The target was a bacterial dinitrogenase iron-molybdenum cofactor biosynthesis domain-containing protein, or possibly one domain of it: MPMRVAIPDWDGHVSPVLDNANRCLLIEIEDGSVIGRETVVLAEGSPSSRALQLVKLRVDVLICCTITHALEAAIASHGVRVIRHICGSVKEVIDAFTVGGMIPQGFIMPGCLRRHREWEPPPE

The starting binder was a 115-residue nanobody (VHH): QVQLQESGGGLVQPGGSLRLSCAASGSDFSELILGWYRQPPGKQREWVATIDEDGETFYADSVKGRFAISRDNAKNTVYLQMNDLKPEDTAVYYCNAIEGGKESWGQGTQVTVSS

Predicted structure:
């Protein structure tokens, strides 16, 4: 029921490259509200090993800045939705997604999210 | 193993410009995500800019609009053009490369912005 969103976190900012991130913020979202959050350690490893770590954490959506093609493919192959090119303050990213990014629309209003990013809630 | 060598640092007045270069060897440059980080005096290393495998660029808010990262895959080199420099930009600047799960760092080049 709650959606689990992972955001690699480096001192309050989305980690610039997921491949070397050692921490990730997990947030649970239900009915447009954050109902839980925790910080987890991401162990060093190959793209496949890192992807499995996210799967074991039951992540539905990964939000990241940059990610190598190899790691992105590994994560997506397990059914985790990857939203990339989201950089900057973790707090601002969470605020934008809880206010504007959780609505499945064809457009994103100025100042929220990029127009061409797609977001849909998972099937019930 | 990727080896990185920075150059182009120096002393510059506020409002001035510098271009940093970072030459890479030992790997397929086109498969690297490249970045610049900096460590101001007495502070922790902070992210400055990243350019991914496809050439998309990303910047920290403090440098957006003033700094430009670029890559030349033919020369195995990543650049940081720094314009409108401010005293708070004073730091050791480090080049960074990511290949899959492997991370490599240069030795750093000093940039000093002093009035």
């Amino acid at each position: 029921m709650p959606m689990r969103v992972a955001i690699p976190d480096w001192d309050g900012h989305v980690s610039p490259v997921l491949d070397n991130a050692n921490r990730c913020l997990l947030i649970e979202i239900e009915d447009g509200s954050v109902i839980g959050r925790e910080t987890v350690v991401l162990a060093e490893g190959s793209p496949s090993s890192r992807a499995l770590q996210l799967v074991k954490l039951r992540v539905d959506v990964l939000i990241c800045c940059t990610i190598t093609h190899a790691l992105e493919a590994a994560i997506a192959s397990h059914g985790v939705r990857v939203i990339r090119h989201i950089c900057g303050s973790v707090k601002e990213v969470i605020d934008a997604f809880t206010v504007g990014g959780m609505i499945p629309q064809g457009f994103i209003m100025p100042g929220c999210l990029r127009r061409h990013r797609e977001w849909e809630p998972p099937p019930e | 193993q990727v080896q990185l060598q920075e150059s182009g640092g120096g002393l510059v007045q506020p409002g001035g410009s510098l271009r940093l270069s970072c030459a890479a060897s030992g790997s397929d440059f086109s498969e690297l995500i490249l970045g610049w980080y900096r460590q101001p005096p007495g502070k922790q290393r902070e992210w400055v800019a990243t350019i991914d495998e496809d050439g998309e660029t990303f910047y920290a808010d403090s440098v957006k609009g003033r700094f430009a990262i670029s890559r030349d895959n033919a020369k195995n080199t990543v650049y940081l053009q720094m314009n409108d420099l401010k005293p708070e930009d004073t730091a050791v600047y480090y080049c960074n490369a990511i290949e899959g799960g492997k991370e490599s760092w240069g030795q750093g080049t000093q940039v000093t912005v002093s009035s």

The site lay mostly on target loops. The binder's CDR2 covered target Cys65, Thr66, Thr68, His85 and Cys87, along with the helical His69, while Ile33 of CDR1 rested on target Val17, Ile67 and Thr68. Framework Trp47 met target Trp10 and Pro16, and CDR3 reached target Val17, Asp19 and Asn20. Numbering is sequential along each chain and follows no antibody scheme. All structures and outcomes here were computed predictions, not laboratory measurements.

The first candidate combined F58W in CDR2 with G100K in CDR3 and ranked about level with the starting design, which remained the incumbent. Binder Phe58 had lain against target Cys65, Thr66, His85 and Cys87. The nanobody now docked differently, with Trp58 on target Gly45, Ser46 and Ser49 and hydrogen-bonded to Ser46. Binder Gly100 had grazed target Asp19 and Thr68, whereas Lys100 grazed Val40 and Leu57. A similar rank thus concealed a different interface.

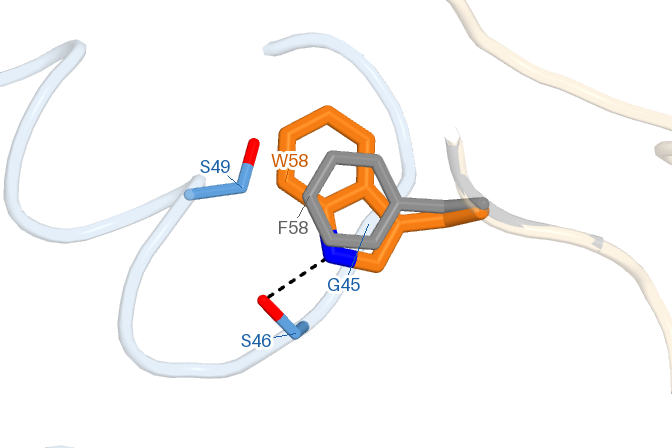
F58W near target Gly45, Ser46 and Ser49, with the old binder laid onto the new pose, the old side chain gray, the new one orange and target residues blue. The close-ups each come from a single predicted structure, whose polar contacts are dashed; the text goes by what most predictions agree on, which may be fewer bonds.

E56D in CDR2, together with G100A, was predicted to strengthen binding, and both edits were carried forward. Binder Asp56 only brushed target His85, as the longer glutamate had. Binder Ala100 kept the glycine's faint contact with target Asp19 and Thr68 and extended it to Ala70. The added methyl may have steadied CDR3, or the shorter acid may have fitted better, but neither effect was isolated.

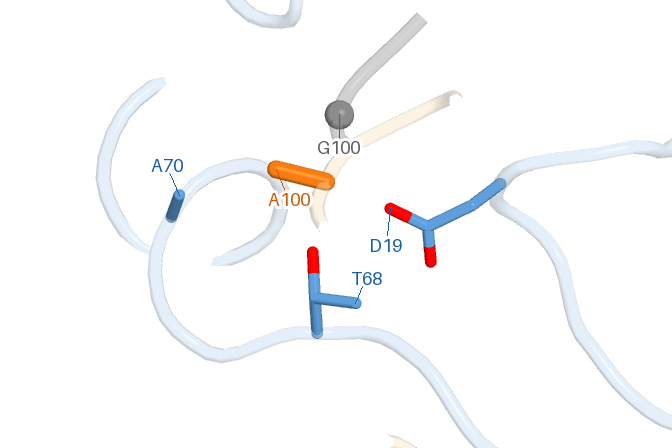
G100A beside target Asp19, Thr68 and Ala70.

With T50W and E53L, both in CDR2, the candidate ranked far worse than the incumbent. Binder Thr50 had sat against target Thr66, and binder Glu53 had lain along target Thr68 and His69, hydrogen-bonding to the His69 backbone. The variant could not be placed reliably, so its contacts were unknown. Tryptophan may have been too large for the threonine's space, and a leucine side chain cannot form hydrogen bonds.

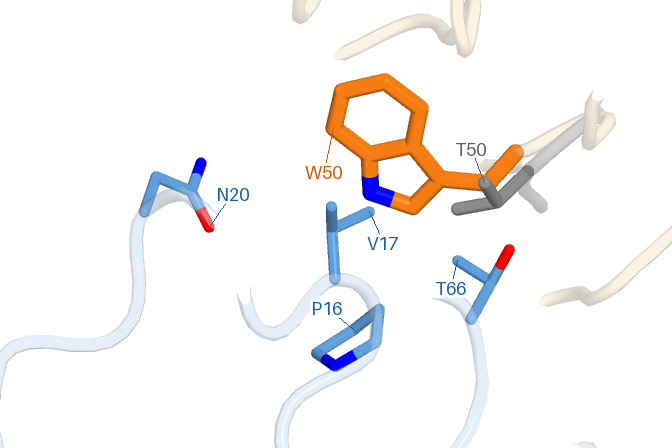
T50W with target Pro16, Val17, Asn20 and Thr66.

The single CDR2 edit D54T was predicted to weaken binding. In the incumbent, Asp54 made a hydrogen bond to target His69 and a salt bridge to target Arg84. Thr54 held no lasting contact, and the nanobody adopted another pose. Removing the carboxylate probably released a polar anchor that had helped orient the loop.

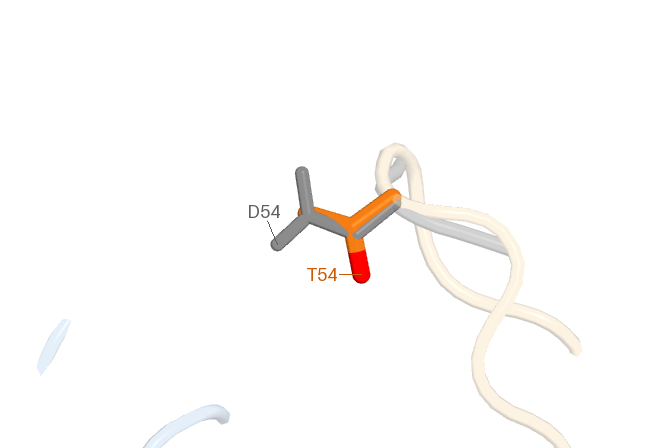
D54T with the old binder laid onto the new pose and no target residue close enough to draw.

D54E, at the same position, ranked worse. Binder Glu54 leaned on target His69 but reproduced neither the aspartate's hydrogen bond to it nor the salt bridge to target Arg84, and the pose shifted. Because the charge was unchanged, the result suggested that the acid's reach mattered too, down to one extra methylene.

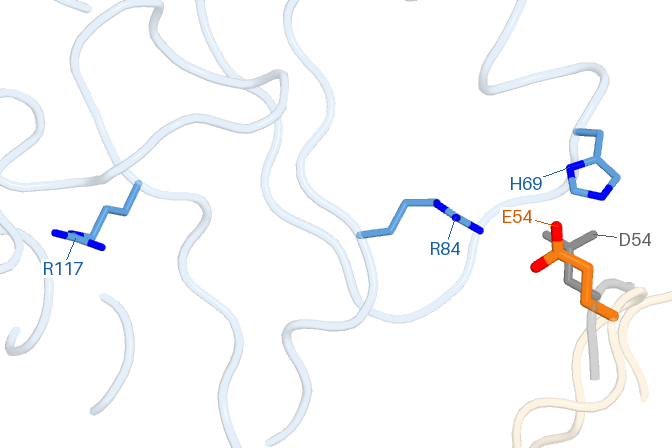
D54E among target His69, Arg84 and Arg117.

The CDR3 edit K102S ranked far better, and this candidate became the incumbent. Neither lysine nor serine held a steady contact with the target, although elsewhere binder Phe58 gained packing against target Cys112. The contacts did little to explain so large a gain. Replacing a long, positively charged side chain with a small neutral one may have altered the loop's shape or its electrostatics.

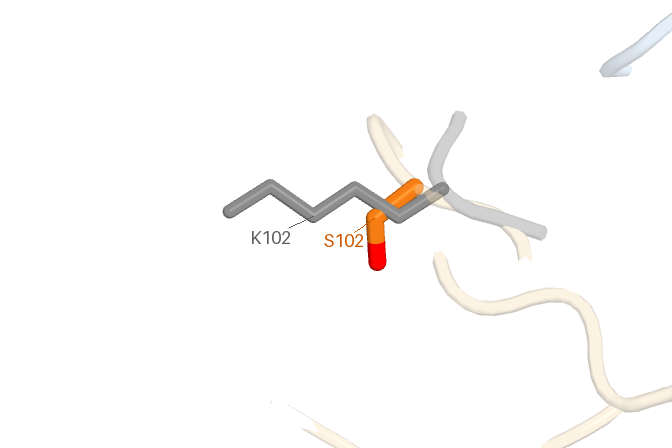
K102S, with no target residue near enough to be shown.

Pairing D52N with D56Y in CDR2 weakened predicted binding. Binder Asn52 preserved the aspartate's packing on target Thr66 and its hydrogen bond to target His85. Binder Asp56 had by now also been hydrogen-bonded to His85 and packed against it. Tyr56 lost that bond while spreading over target His85, Arg114 and Arg115, and binder Asp54 gained a backbone hydrogen bond to Arg115. The wider contact apparently did not make up for the lost bond or the removal of two negative charges.

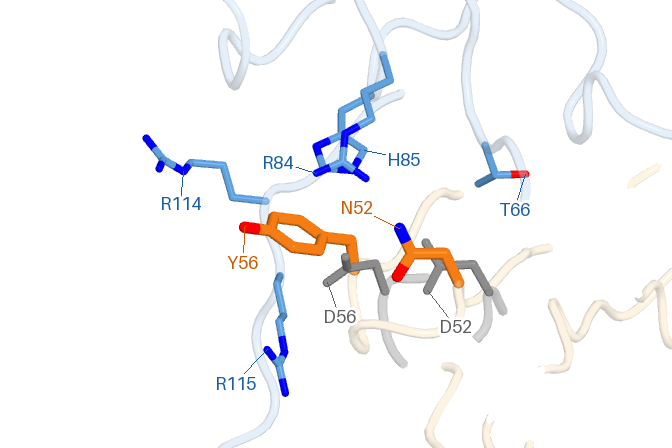
D56Y and D52N with target Thr66, Arg84, His85, Arg114 and Arg115.

A candidate carrying D54E and the CDR2 edit T57I ranked worse. This time binder Glu54 retained the salt bridge to target Arg84, but the hydrogen bond to target His69 was again missing. Binder Thr57 had skimmed target Leu113, and Ile57 added only glancing contact with Arg114 and Arg115. Since D54E had already ranked worse alone, it was the likelier cause.

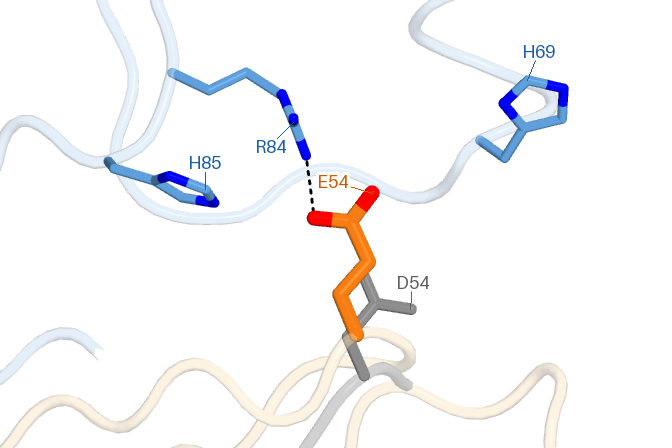
D54E beside target His69, Arg84 and His85.

E53R and T57A together were predicted to weaken binding. Binder Arg53 still packed on target His69 and hydrogen-bonded to it, though no longer to its backbone as Glu53 had. Binder Ala57 gave up the threonine's light touch on target Leu113. Nearby, the hydrogen bonds from binder Asp54 to target His69 and from binder Asp56 to target His85 disappeared, suggesting that a positive charge in this acidic loop may have disturbed its neighbours.

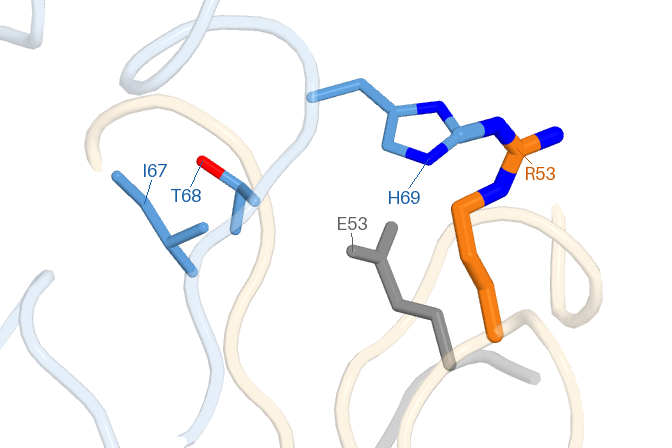
E53R next to target Ile67, Thr68 and His69.

Next came I33Y in CDR1 with E99H in CDR3, which ranked far worse. Binder Ile33 had nestled among target Val17, Thr66, Ile67 and Thr68, while binder Glu99 had scarcely reached Thr68. No dependable pose emerged for the variant. Crowding by the larger tyrosine ring was a plausible reason, although a contribution from the histidine could not be excluded.

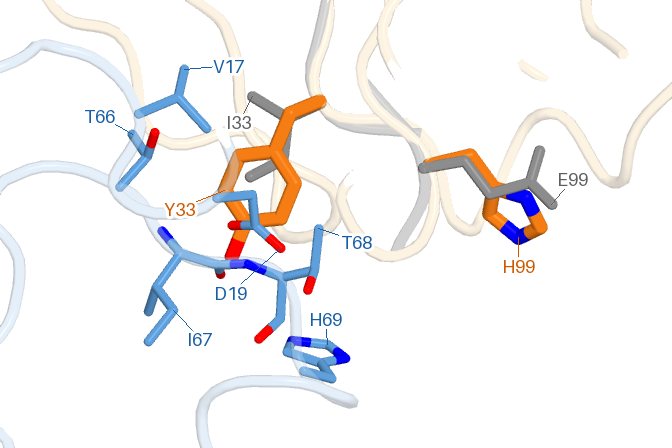
I33Y and E99H, with the variant laid onto the earlier design's pose, near target Val17, Asp19, Thr66, Ile67, Thr68 and His69.

Predicted binding weakened sharply when D52N was combined with F58L. Binder Leu58 still covered target Cys65, Thr66, His85 and Cys87 but lacked the phenylalanine's contact with Cys112. Binder Asn52 lost the packing on target Thr66 and the hydrogen bond to His85, merely grazing Arg84 and His85, and binder Asp54 lost its salt bridge to Arg84. New framework contacts, Tyr37 on target Trp10 and Trp47 on target Cys65, did not compensate. Asn52 had kept its contacts earlier when Phe58 was present, so the flat aromatic ring may have helped seat CDR2.

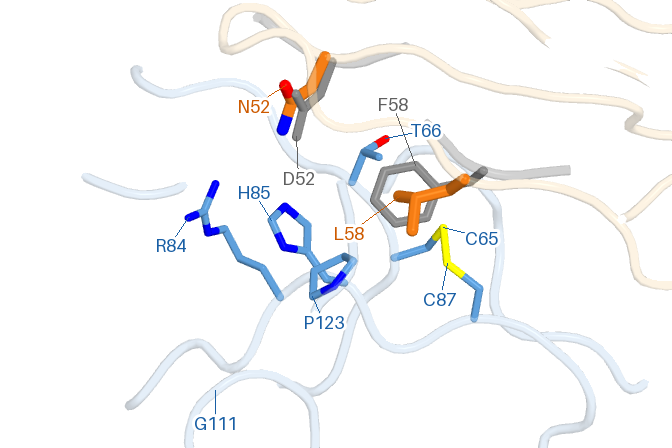
F58L and D52N with target Cys65, Thr66, Arg84, His85, Cys87, Gly111 and Pro123.

T57A, this time with I98V in CDR3, ranked better, and both edits passed into the incumbent. Binder Ala57 again shed the faint contact with target Leu113. Binder Val98, a carbon smaller than isoleucine, stayed on target Val17 and Asp19 but no longer packed on Asn20. Lost contacts did not explain an improvement, though the smaller side chains may have let their neighbours settle more comfortably. Neither edit could be credited alone.

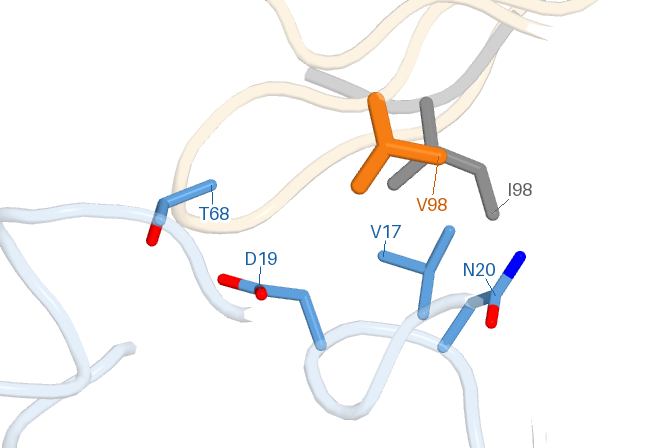
I98V against target Val17, Asp19, Asn20 and Thr68.

The candidate with I33A and D56N ranked far worse. Where binder Ile33 had packed against target Val17, Thr66, Ile67 and Thr68, alanine only just reached Val17. Binder Asn56 kept a trace of contact with target His85, without the aspartate's hydrogen bond or packing. Either loss could have mattered. Taken with the earlier tyrosine, the result was consistent with position 33 needing a medium-sized hydrophobic side chain.

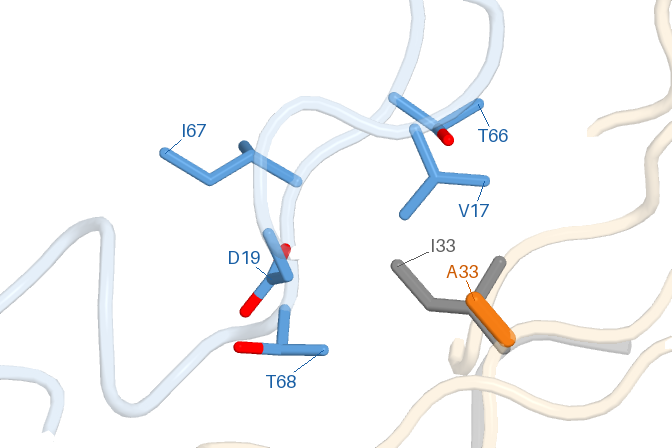
I33A among target Val17, Asp19, Thr66, Ile67 and Thr68.

On its own, E53F was predicted to weaken binding. Binder Phe53 lay on target Thr68 and His69 as the glutamate had, but the hydrogen bond to the His69 backbone was gone. Binder Asp54 also lost its hydrogen bond to target His69 and its salt bridge to Arg84. As with the arginine candidate, the disruption extended to the next residue, suggesting that Glu53 helped hold the loop in position.

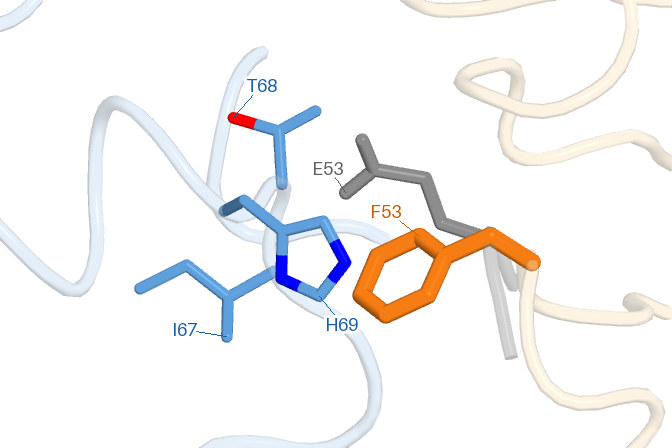
E53F alongside target Ile67, Thr68 and His69.

D56E with A57T left the ranking essentially unchanged, and the incumbent stayed. Binder Glu56 packed on target His85 without the aspartate's hydrogen bond, and binder position 57 made no persistent contact as either alanine or threonine. Unless the edits offset each other, that hydrogen bond seemed dispensable while an acid still lay against the histidine.

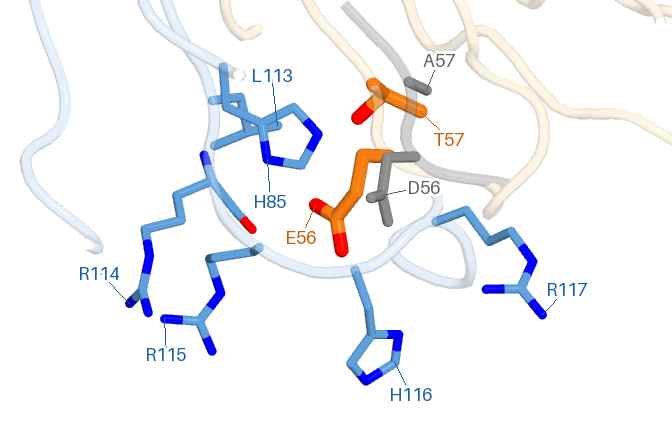
D56E and A57T with target His85, Leu113, Arg114, Arg115, His116 and Arg117.

The CDR2 edit G55Y made little difference to predicted binding and was not kept. Binder Gly55 had been in marginal contact with target His116, whereas Tyr55 found no stable partner, and binder Glu53 stopped packing on target Thr68. The position apparently had room for a large ring but offered it nothing to rest on.

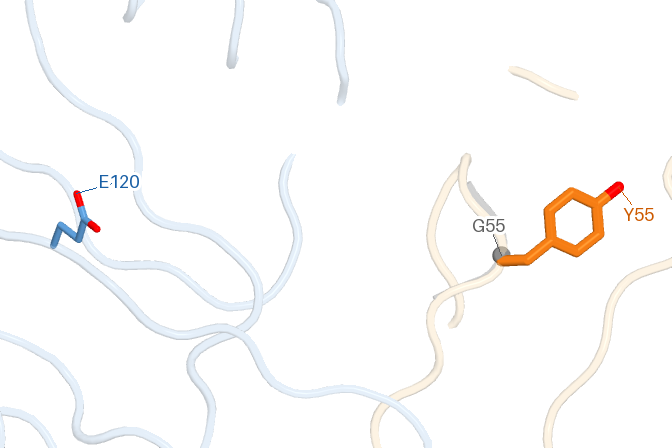
G55Y shown with target Glu120.

V98P in CDR3 ranked far worse than the incumbent. Binder Pro98 contacted target Val17 and Asp19 just as valine had, but the nanobody moved on the site. Binder Glu103 lost its hydrogen bond to target Asn20, binder Ala100 came off target Pro47, and binder Asp56 no longer packed on target His85. Proline restricts the backbone and lacks an amide hydrogen, so it probably distorted the base of CDR3.

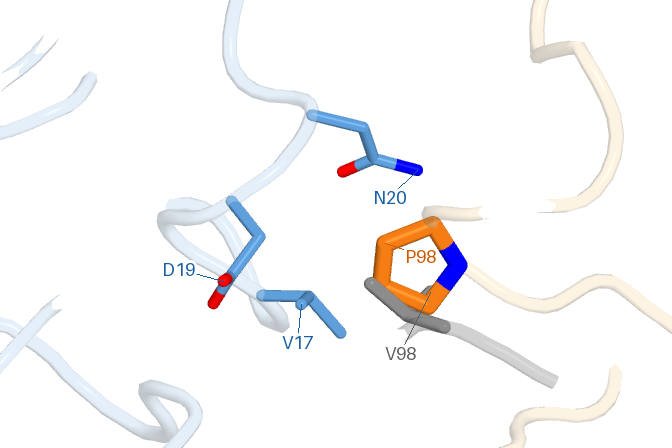
V98P beside target Val17, Asp19 and Asn20.

F58Y together with V98I was predicted to weaken binding. Binder Tyr58 kept the ring's contacts with target Cys65, Thr66, His85 and Cys87 and added a hydrogen bond to His85, while binder Asp56 lost its packing on that histidine. Binder Ile98 regained target Asn20 alongside Val17 and Asp19. The hydroxyl may have competed with Asp56, or the isoleucine may have undone an earlier gain; the paired edits left this open.

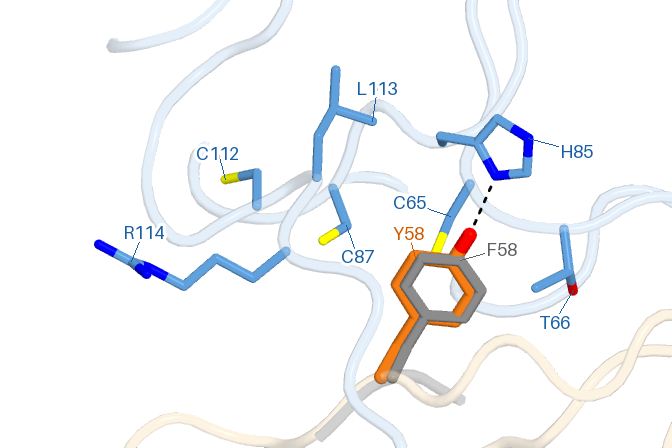
F58Y with target Cys65, Thr66, His85, Cys87, Cys112, Leu113 and Arg114.

The best design overall carried E56D, T57A, I98V, G100A and K102S. It ranked far better than the start, and its interface was predicted with confidence. Its sequence was: QVQLQESGGGLVQPGGSLRLSCAASGSDFSELILGWYRQPPGKQREWVATIDEDGDAFYADSVKGRFAISRDNAKNTVYLQMNDLKPEDTAVYYCNAVEAGSESWGQGTQVTVSS

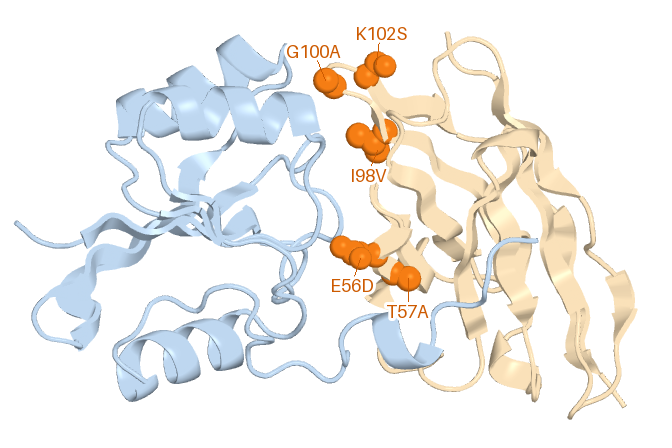
The whole final complex, with the target pale blue, the binder pale orange and the side chains that differ from the start as orange spheres.

Against this target, the predictions favored an acidic CDR2 facing the target's His69, Arg84 and His85. Single edits gave the clearest support to binder Glu53, bonded to the His69 backbone, and binder Asp54, whose short side chain engaged both His69 and Arg84. An acid also suited binder position 56, where aspartate and glutamate both appeared acceptable. Binder Thr50 and Asp52 sat on target Thr66, and no candidate that replaced either ranked as well, although each carried a second edit.

Around that polar patch, the predictions favored closely fitted hydrophobic groups, on evidence mostly from paired edits: binder Ile33 between target Val17 and Thr66 to Thr68, Phe58 over target Cys65, Thr66, His85 and Cys87, and Val98 on target Val17 and Asp19. Framework Tyr37 and Trp47 covered target Trp10 but were never varied. Small residues suited CDR3, with binder Ala100 resting on target Pro47 and Ser102 giving a large predicted gain without any steady contact of its own.

The predictions argued against proline at binder position 98, a longer or uncharged residue at 54, and basic or hydrophobic residues at 53. Less certainly, they disfavored bulk at 50, a much larger or smaller side chain at 33, a neutral residue at 56, and leucine or tyrosine at 58. Added contacts did not by themselves raise the ranking, and candidates that gained them while disturbing the polar contacts of CDR2 generally ranked worse.